Refining a minibinder against a GCN5-related N-acetyltransferase

The starting design was a 70-residue minibinder that set its strands and their neighboring loops against a GCN5-related N-acetyltransferase from Bacillota. None of these binders was made or assayed, so all structures and outcomes are computed predictions.

Target sequence: MDTVFRVATAGDEAAIRRLFVEMLRTIFHTQEVEGYPAGYVGRFFTGGEDEILVAEQAGAVVGFLSLESHREGEPPFLYLDDFSVTAACRGQGIGFRLLDMAEEYAAALGLGEIHLHVERDNLGARRLYQRRGFGVLAEQGARLLLGKKL

Starting binder: MFFFIVKRKNLEEIKEILRKHGILFNAFKLPDSMASSDEEDDKLYPVIIFSPYLSEKQNIAEEKLTPFKV

This is the structural model for those sequences.
């Protein structure tokens, strides 16, 4: 099954919203969740330096990763915000490919670092990011700020 | 995603803080079985903070909401 990796467009908004809701349902073990506010996803379709990356299989968006560019940082950095792959498509390396694209995007924009948060208790994700070259920049309550120099 | 889990008794104060600083959020109720008691004030609500465009707003949210965290 071929997977297409690309920058999201406005036509992807409904799929991105569904994947975010799926992620929330998984995290909080409940069906009754409230996803992105109205208008929030649209900020990524304005042609600026914030983007959403998507993975597409058989015409369906199966994963996404939202990116924010922080030129005010010293050094400037790319922040990885929301990151989800639908349950049926996990274990295929889609998440690693989206991370690779994020690193390429940061390099193309001249952003020297990538930052993200991970829950302190999420030991699996922490080990994964450590293997990807991320280190701890700060402890912030129940979350760690992780960073990677490019 | 950035979130805190808080008790219902603090929810309106938290919403006022976030609105005052122009911070986007949603909140929803977790199942009653996850709360430590049957009291409505102890029911649990994730408050999801959507990535603010400015790092200062993220810092304000983290600073102001940490005391309410369950």
């Amino acid at each position: 099954m071929d997977t297409v990796f690309r920058v999201a467009t406005a036509g992807d908004e409904a799929a991105i919203r569904r994947l975010f809701v799926e992620m929330l349902r998984t995290i909080f073990h409940t069906q009754e969740v409230e996803g992105y506010p109205a208008g929030y996803v649209g900020r990524f379709f304005t042609g600026g330096e914030d983007e959403i990356l998507v993975a597409e299989q058989a015409g369906a968006v199966v994963g996404f990763l939202s990116l924010e560019s922080h030129r005010e940082g010293e050094p400037p950095f790319l922040y990885l915000d929301d990151f989800s792959v639908t349950a049926a498509c996990r274990g295929q390396g889609i998440g690693f490919r989206l991370l690779d694209m994020a690193e390429e995007y940061a390099a193309a924009l001249g952003l020297g670092e990538i930052h993200l948060h991970v829950e302190r208790d999420n030991l699996g994700a922490r080990r994964l990011y450590q293997r990807r070259g991320f280190g701890v920049l700060a402890e912030q309550g129940a979350r760690l700020l992780l960073g990677k120099k490019l | 995603m950035f979130f805190f889990i808080v008790k219902r008794k603090n929810l309106e104060e938290i919403k006022e803080i976030l609105r005052k600083h122009g911070i986007l959020f949603n909140a929803f109720k977790l199942p009653d079985s996850m709360a430590s008691s049957d009291e409505e004030d102890d029911k649990l609500y994730p408050v999801i903070i959507f990535s603010p465009y400015l790092s200062e707003k993220q810092n304000i949210a983290e600073e102001k909401l940490t005391p309410f965290k369950v």

The binder's Met1 lay against target Phe20, Met23 and Leu24, while its backbone hydrogen-bonded to Asp81 and Asp82. Binder Phe3, Ile5, Phe28, Leu30, Pro46 and Ile48 gathered around the target's own Phe28, on a helix. Binder Phe50 met target Phe20, Tyr36, Pro37 and Tyr40, and binder Asn26 hydrogen-bonded to the backbone of target Gly35. Each trial made one or more swaps in the best binder so far, called the baseline.

The first trial, E39D, left the prediction about the same. Neither acidic side chain at this loop position kept a contact with the target, and the starting design remained the baseline.

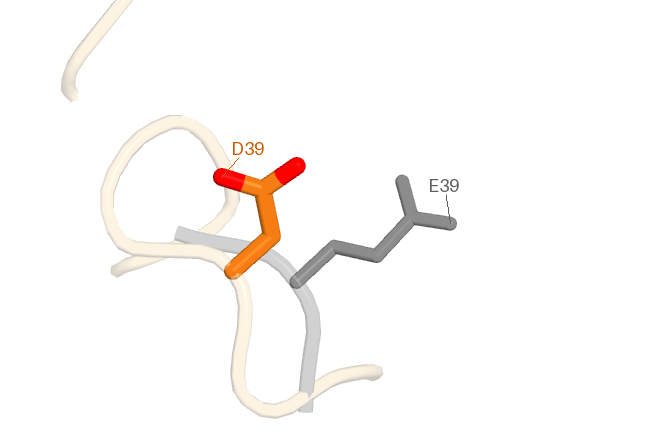
E39D is shown with the old side chain gray and the new one orange; target residues, blue in close-ups, are too distant to appear here. Each close-up shows one of several predicted models, with close polar atoms joined by dashes; a bond that most other predictions lack is treated as absent in the text.

The calculation was also indifferent to N26T/A27S, on the second strand. Thr26 kept the hydrogen bond to target Gly35 but gave up packing against Glu34, which residue 27 only grazed as either alanine or serine. Neither swap was kept.

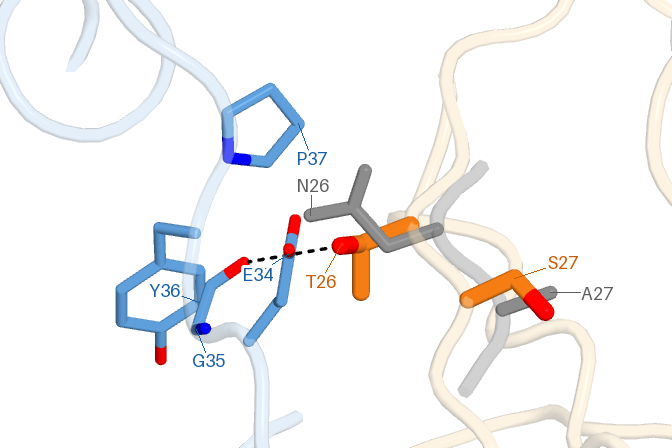
N26T/A27S is shown beside target Glu34, Gly35, Tyr36 and Pro37.

F2L/R19K was favored by the calculation and became the baseline. Leu2 rested against target Arg143 as phenylalanine had, and helical position 19 had no lasting target contact before or after. The contacts do not explain the gain, and neither swap can be credited alone.

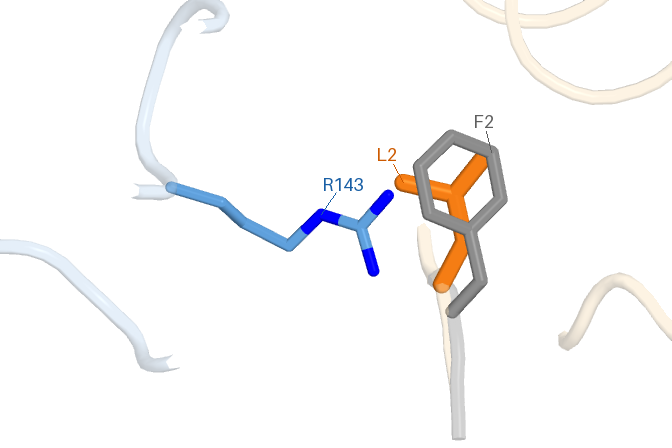
F2L is shown with target Arg143.

The calculation favored L2Q, which was carried forward. Gln2 let go of target Arg143, and binder Ile48 shifted from target Phe28 to Leu24. Binder Ile5 also left target Phe28, and Met1 lost its bond to target Asp82. Position 2 apparently did not need a hydrophobic side chain, perhaps because a polar amide is more comfortable facing water.

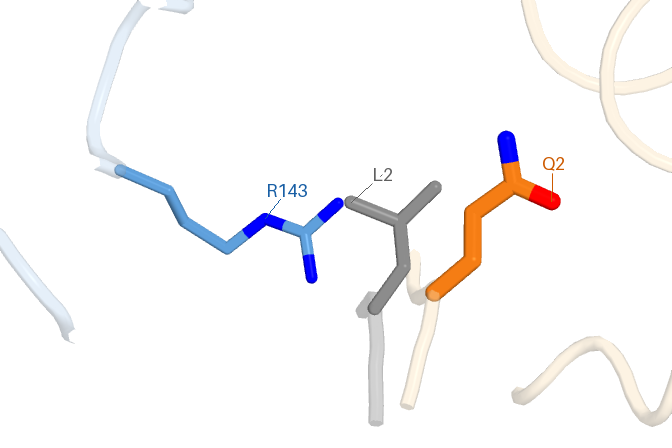
L2Q is shown with target Arg143.

N26T, now tried alone, was disfavored. Asparagine had packed against target Glu34 and bonded to the Gly35 backbone, whereas threonine bonded to the Glu34 backbone and leaned on Pro37. Binder Met1 also lost backbone bonds to target Asp81 and Arg143. This rearrangement may explain the contrast with the earlier threonine, which accompanied A27S on a different baseline and kept the Gly35 bond.

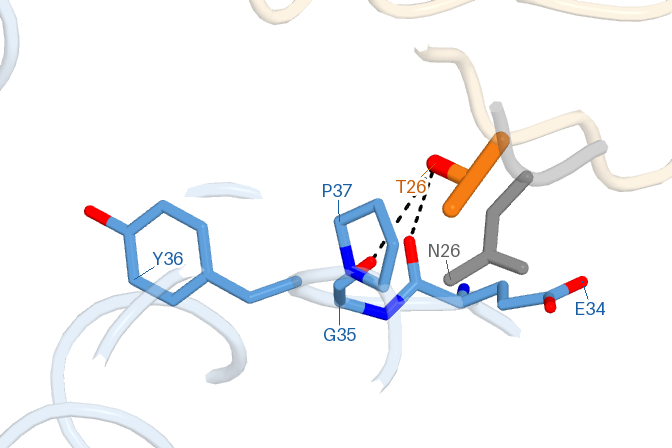
N26T is shown beside target Glu34, Gly35, Tyr36 and Pro37.

L24F/P52L was strongly disfavored by the calculation. Binder residue 24 left target Pro37 and Tyr40 for Arg43. Leu52 pressed against target Tyr40, Arg43 and Phe44, where proline had only brushed Arg43 and Glu68. Its neighbor Tyr53 lost the contacts with target Phe77 and Tyr79 that it had in the baseline. The added bulk may have displaced these loops, though the blame cannot be divided between the swaps.

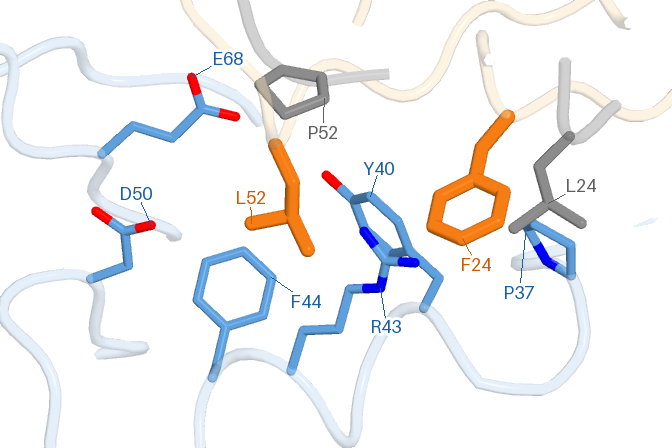
L24F/P52L is shown among target Pro37, Tyr40, Arg43, Phe44, Asp50 and Glu68.

The calculation disfavored M34D. This loop methionine had lightly touched target Phe28 and His29, and aspartate made no lasting contact. A short, charged side chain may be a poor fit at the edge of that hydrophobic patch.

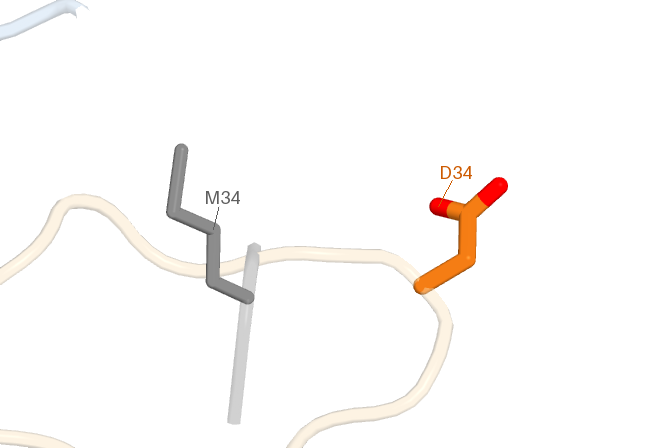
M34D is shown with the old binder laid onto the new pose and no target residue near enough to draw.

N26Q made little difference and was not kept. The longer amide preserved both the packing against target Glu34 and the bond to Gly35, suggesting that the site had room for an extra methylene group.

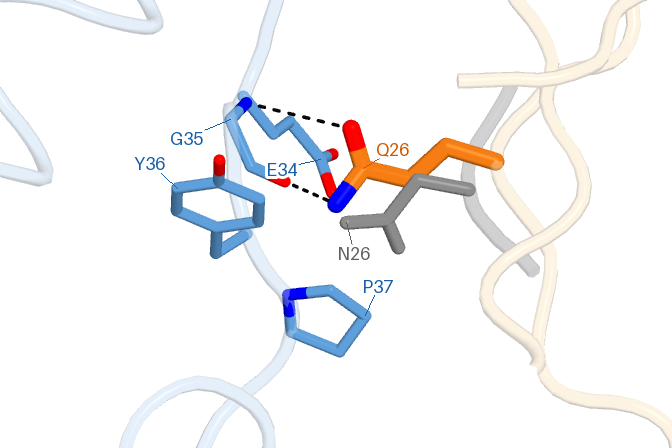
N26Q is shown beside target Glu34, Gly35, Tyr36 and Pro37.

Y53F was neither favored nor disfavored, so tyrosine stayed. Phenylalanine at this loop position lost contact with target His70 but still met Phe77, Tyr79 and His117 and kept the backbone bond to Glu68. The hydroxyl therefore seemed dispensable.

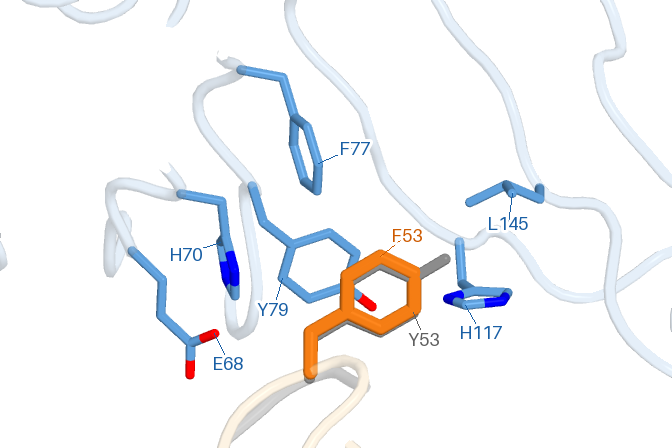
Y53F is shown among target Glu68, His70, Phe77, Tyr79, His117 and Leu145.

The calculation strongly disfavored P46L/F50V. Leu46, on the third strand, still met target Phe28. Val50, however, reached only target Pro37, where phenylalanine had also spanned Phe20, Tyr36 and Tyr40. Removing a ring from this aromatic cluster is a plausible cause, although the trial did not isolate it.

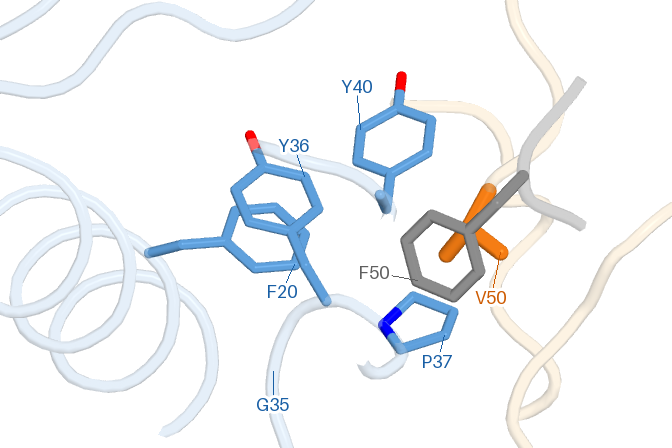
F50V is shown among target Phe20, Gly35, Tyr36, Pro37 and Tyr40.

I48L came out about level with the baseline and was set aside. On the third strand, leucine added target Phe20 and Phe28 to the existing Leu24 contact, but binder Met1 lost its contacts with target Leu24 and Phe28. The two side chains may simply have traded hydrophobic surface.

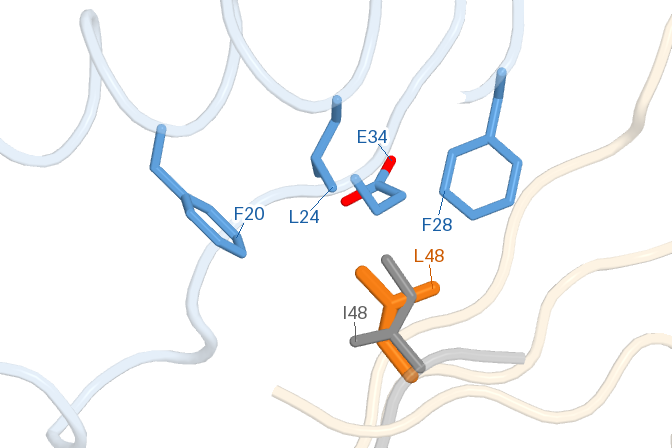
I48L is shown with target Phe20, Leu24, Phe28 and Glu34.

P46V was favored by the calculation and joined Gln2 and Lys19 in the baseline. Valine lay against target Phe28 as proline had. Meanwhile binder Phe28 gained contacts with target Leu24 and Thr30, and Met1 recovered its bond to target Asp82. Valine suits a strand and supplies the backbone NH that proline lacks, so it may have helped the sheet settle against the target.

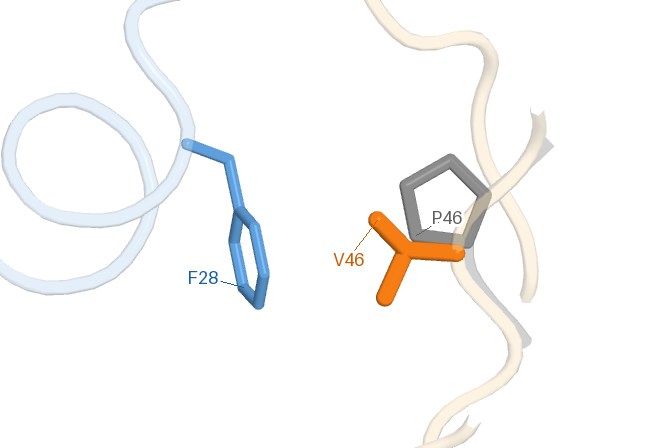
P46V is shown with target Phe28.

The next trial, P31D/F50M, was disfavored. Asp31 only skimmed target His29 and Thr30, where proline had rested on Thr30. Met50 retained target Tyr36, Pro37 and Tyr40 but missed Phe20. Either loss of loop packing could account for the result.

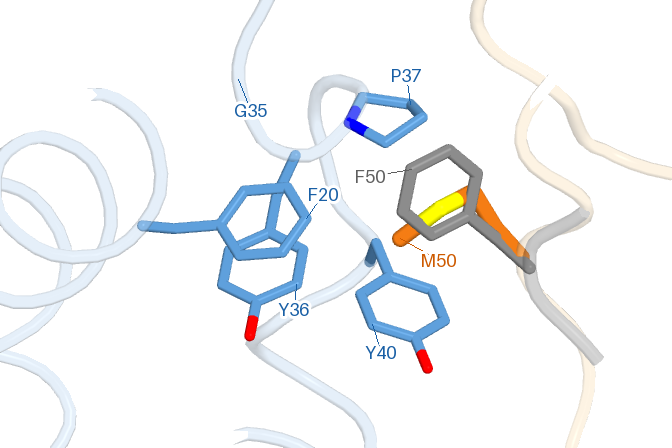
F50M is shown among target Phe20, Gly35, Tyr36, Pro37 and Tyr40.

The calculation disfavored P52Q. Proline lay against target Arg43 in this baseline, and so did glutamine, but binder Tyr53 lost its backbone bond to target Glu68. Proline's rigidity may hold this loop in position, a reading consistent with the earlier Leu52 variant.

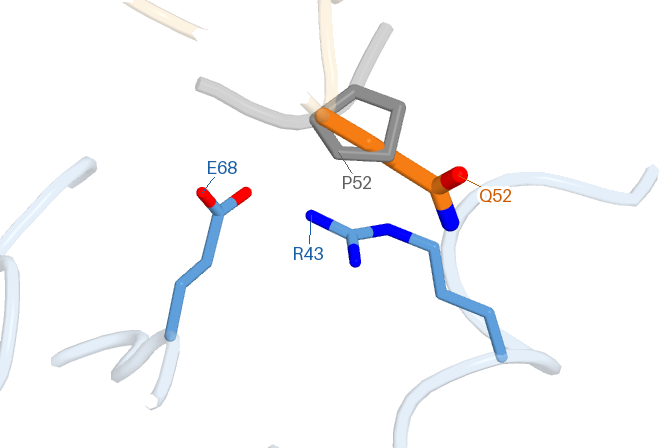
P52Q is shown with target Arg43 and Glu68.

K29N, on the second strand, was disfavored as well. Both side chains only grazed target Thr30 and Glu32, so the direct contacts offer no explanation. Lysine may have supplied a longer-range attraction to that acidic loop.

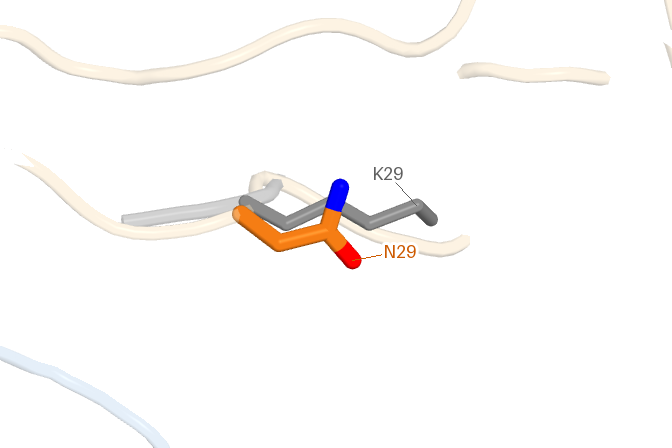
K29N is shown with no target residue near enough to draw.

I48K/K69Q was disfavored by the calculation. Lys48 gave up the packing against target Leu24 and scarcely reached Phe20, while binder Met1 lost target Phe20 and its bonds to Asp81 and Asp82. Position 69 had no lasting target contact either way. A charge in the hydrophobic patch is the likelier cause, though it was not tried alone.

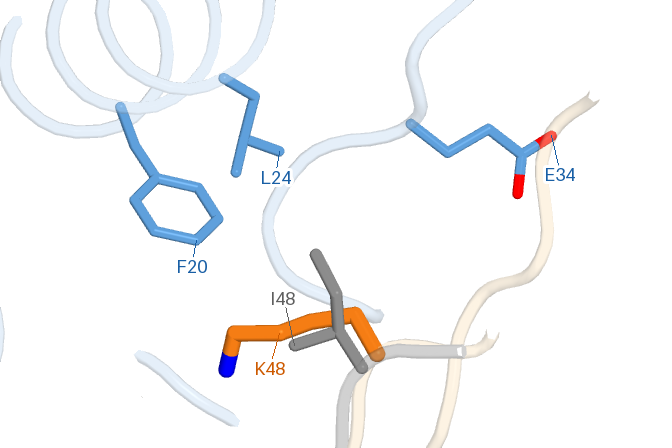
I48K is shown with target Phe20, Leu24 and Glu34.

N26A left the prediction essentially unchanged, and asparagine stayed. Alanine lost the bond to target Gly35 but still met Glu34, and binder Ala27 gained a backbone bond to Glu34 that may have compensated.

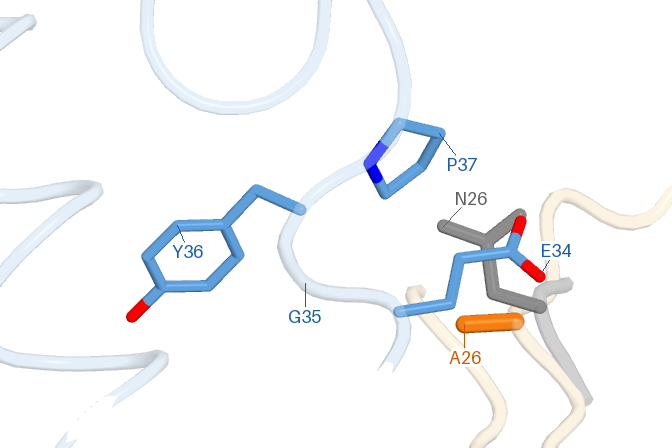
N26A is shown beside target Glu34, Gly35, Tyr36 and Pro37.

The best design overall carried F2Q/R19K/P46V. The calculation strongly favored it over the starting design, and its interface was predicted with confidence.

Final binder: MQFFIVKRKNLEEIKEILKKHGILFNAFKLPDSMASSDEEDDKLYVVIIFSPYLSEKQNIAEEKLTPFKV

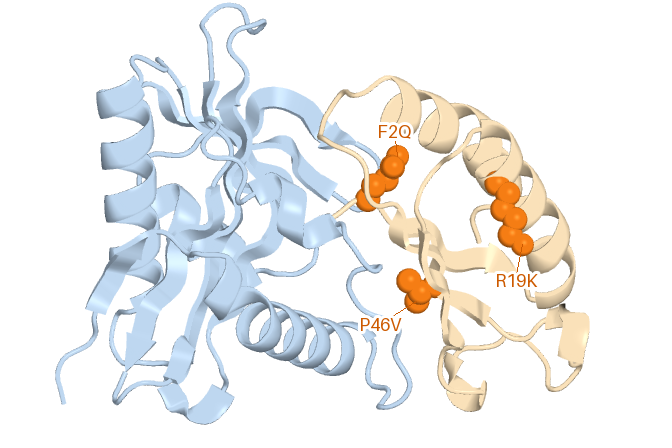
The final complex is shown with the target pale blue, the binder pale orange and the side chains changed by F2Q/R19K/P46V as orange spheres.

For this target, the predictions favor a binder that covers helical Phe20, Leu24 and Phe28 with nonpolar side chains, here the binder's Met1, Phe3, Phe28, Leu30, Val46 and isoleucine or leucine at 48. In the best model, the Met1 backbone also bonded to target Asp81, Asp82 and Arg143, and glutamine was preferred to leucine at position 2. The favored designs kept Phe50 among the target's aromatic rings and Pro52 in the same loop, followed by a ring at 53, where tyrosine and phenylalanine served about equally against target Phe77, Tyr79 and His117. Binder position 26 accepted asparagine, glutamine or alanine.

The predictions argue against Thr26 on its own, Asn29, Asp34 and Gln52 in the binder. With less certainty, because the swaps came in pairs, they also argue against a charge at 48, loss of the ring at 50, and added bulk at 24 and 52.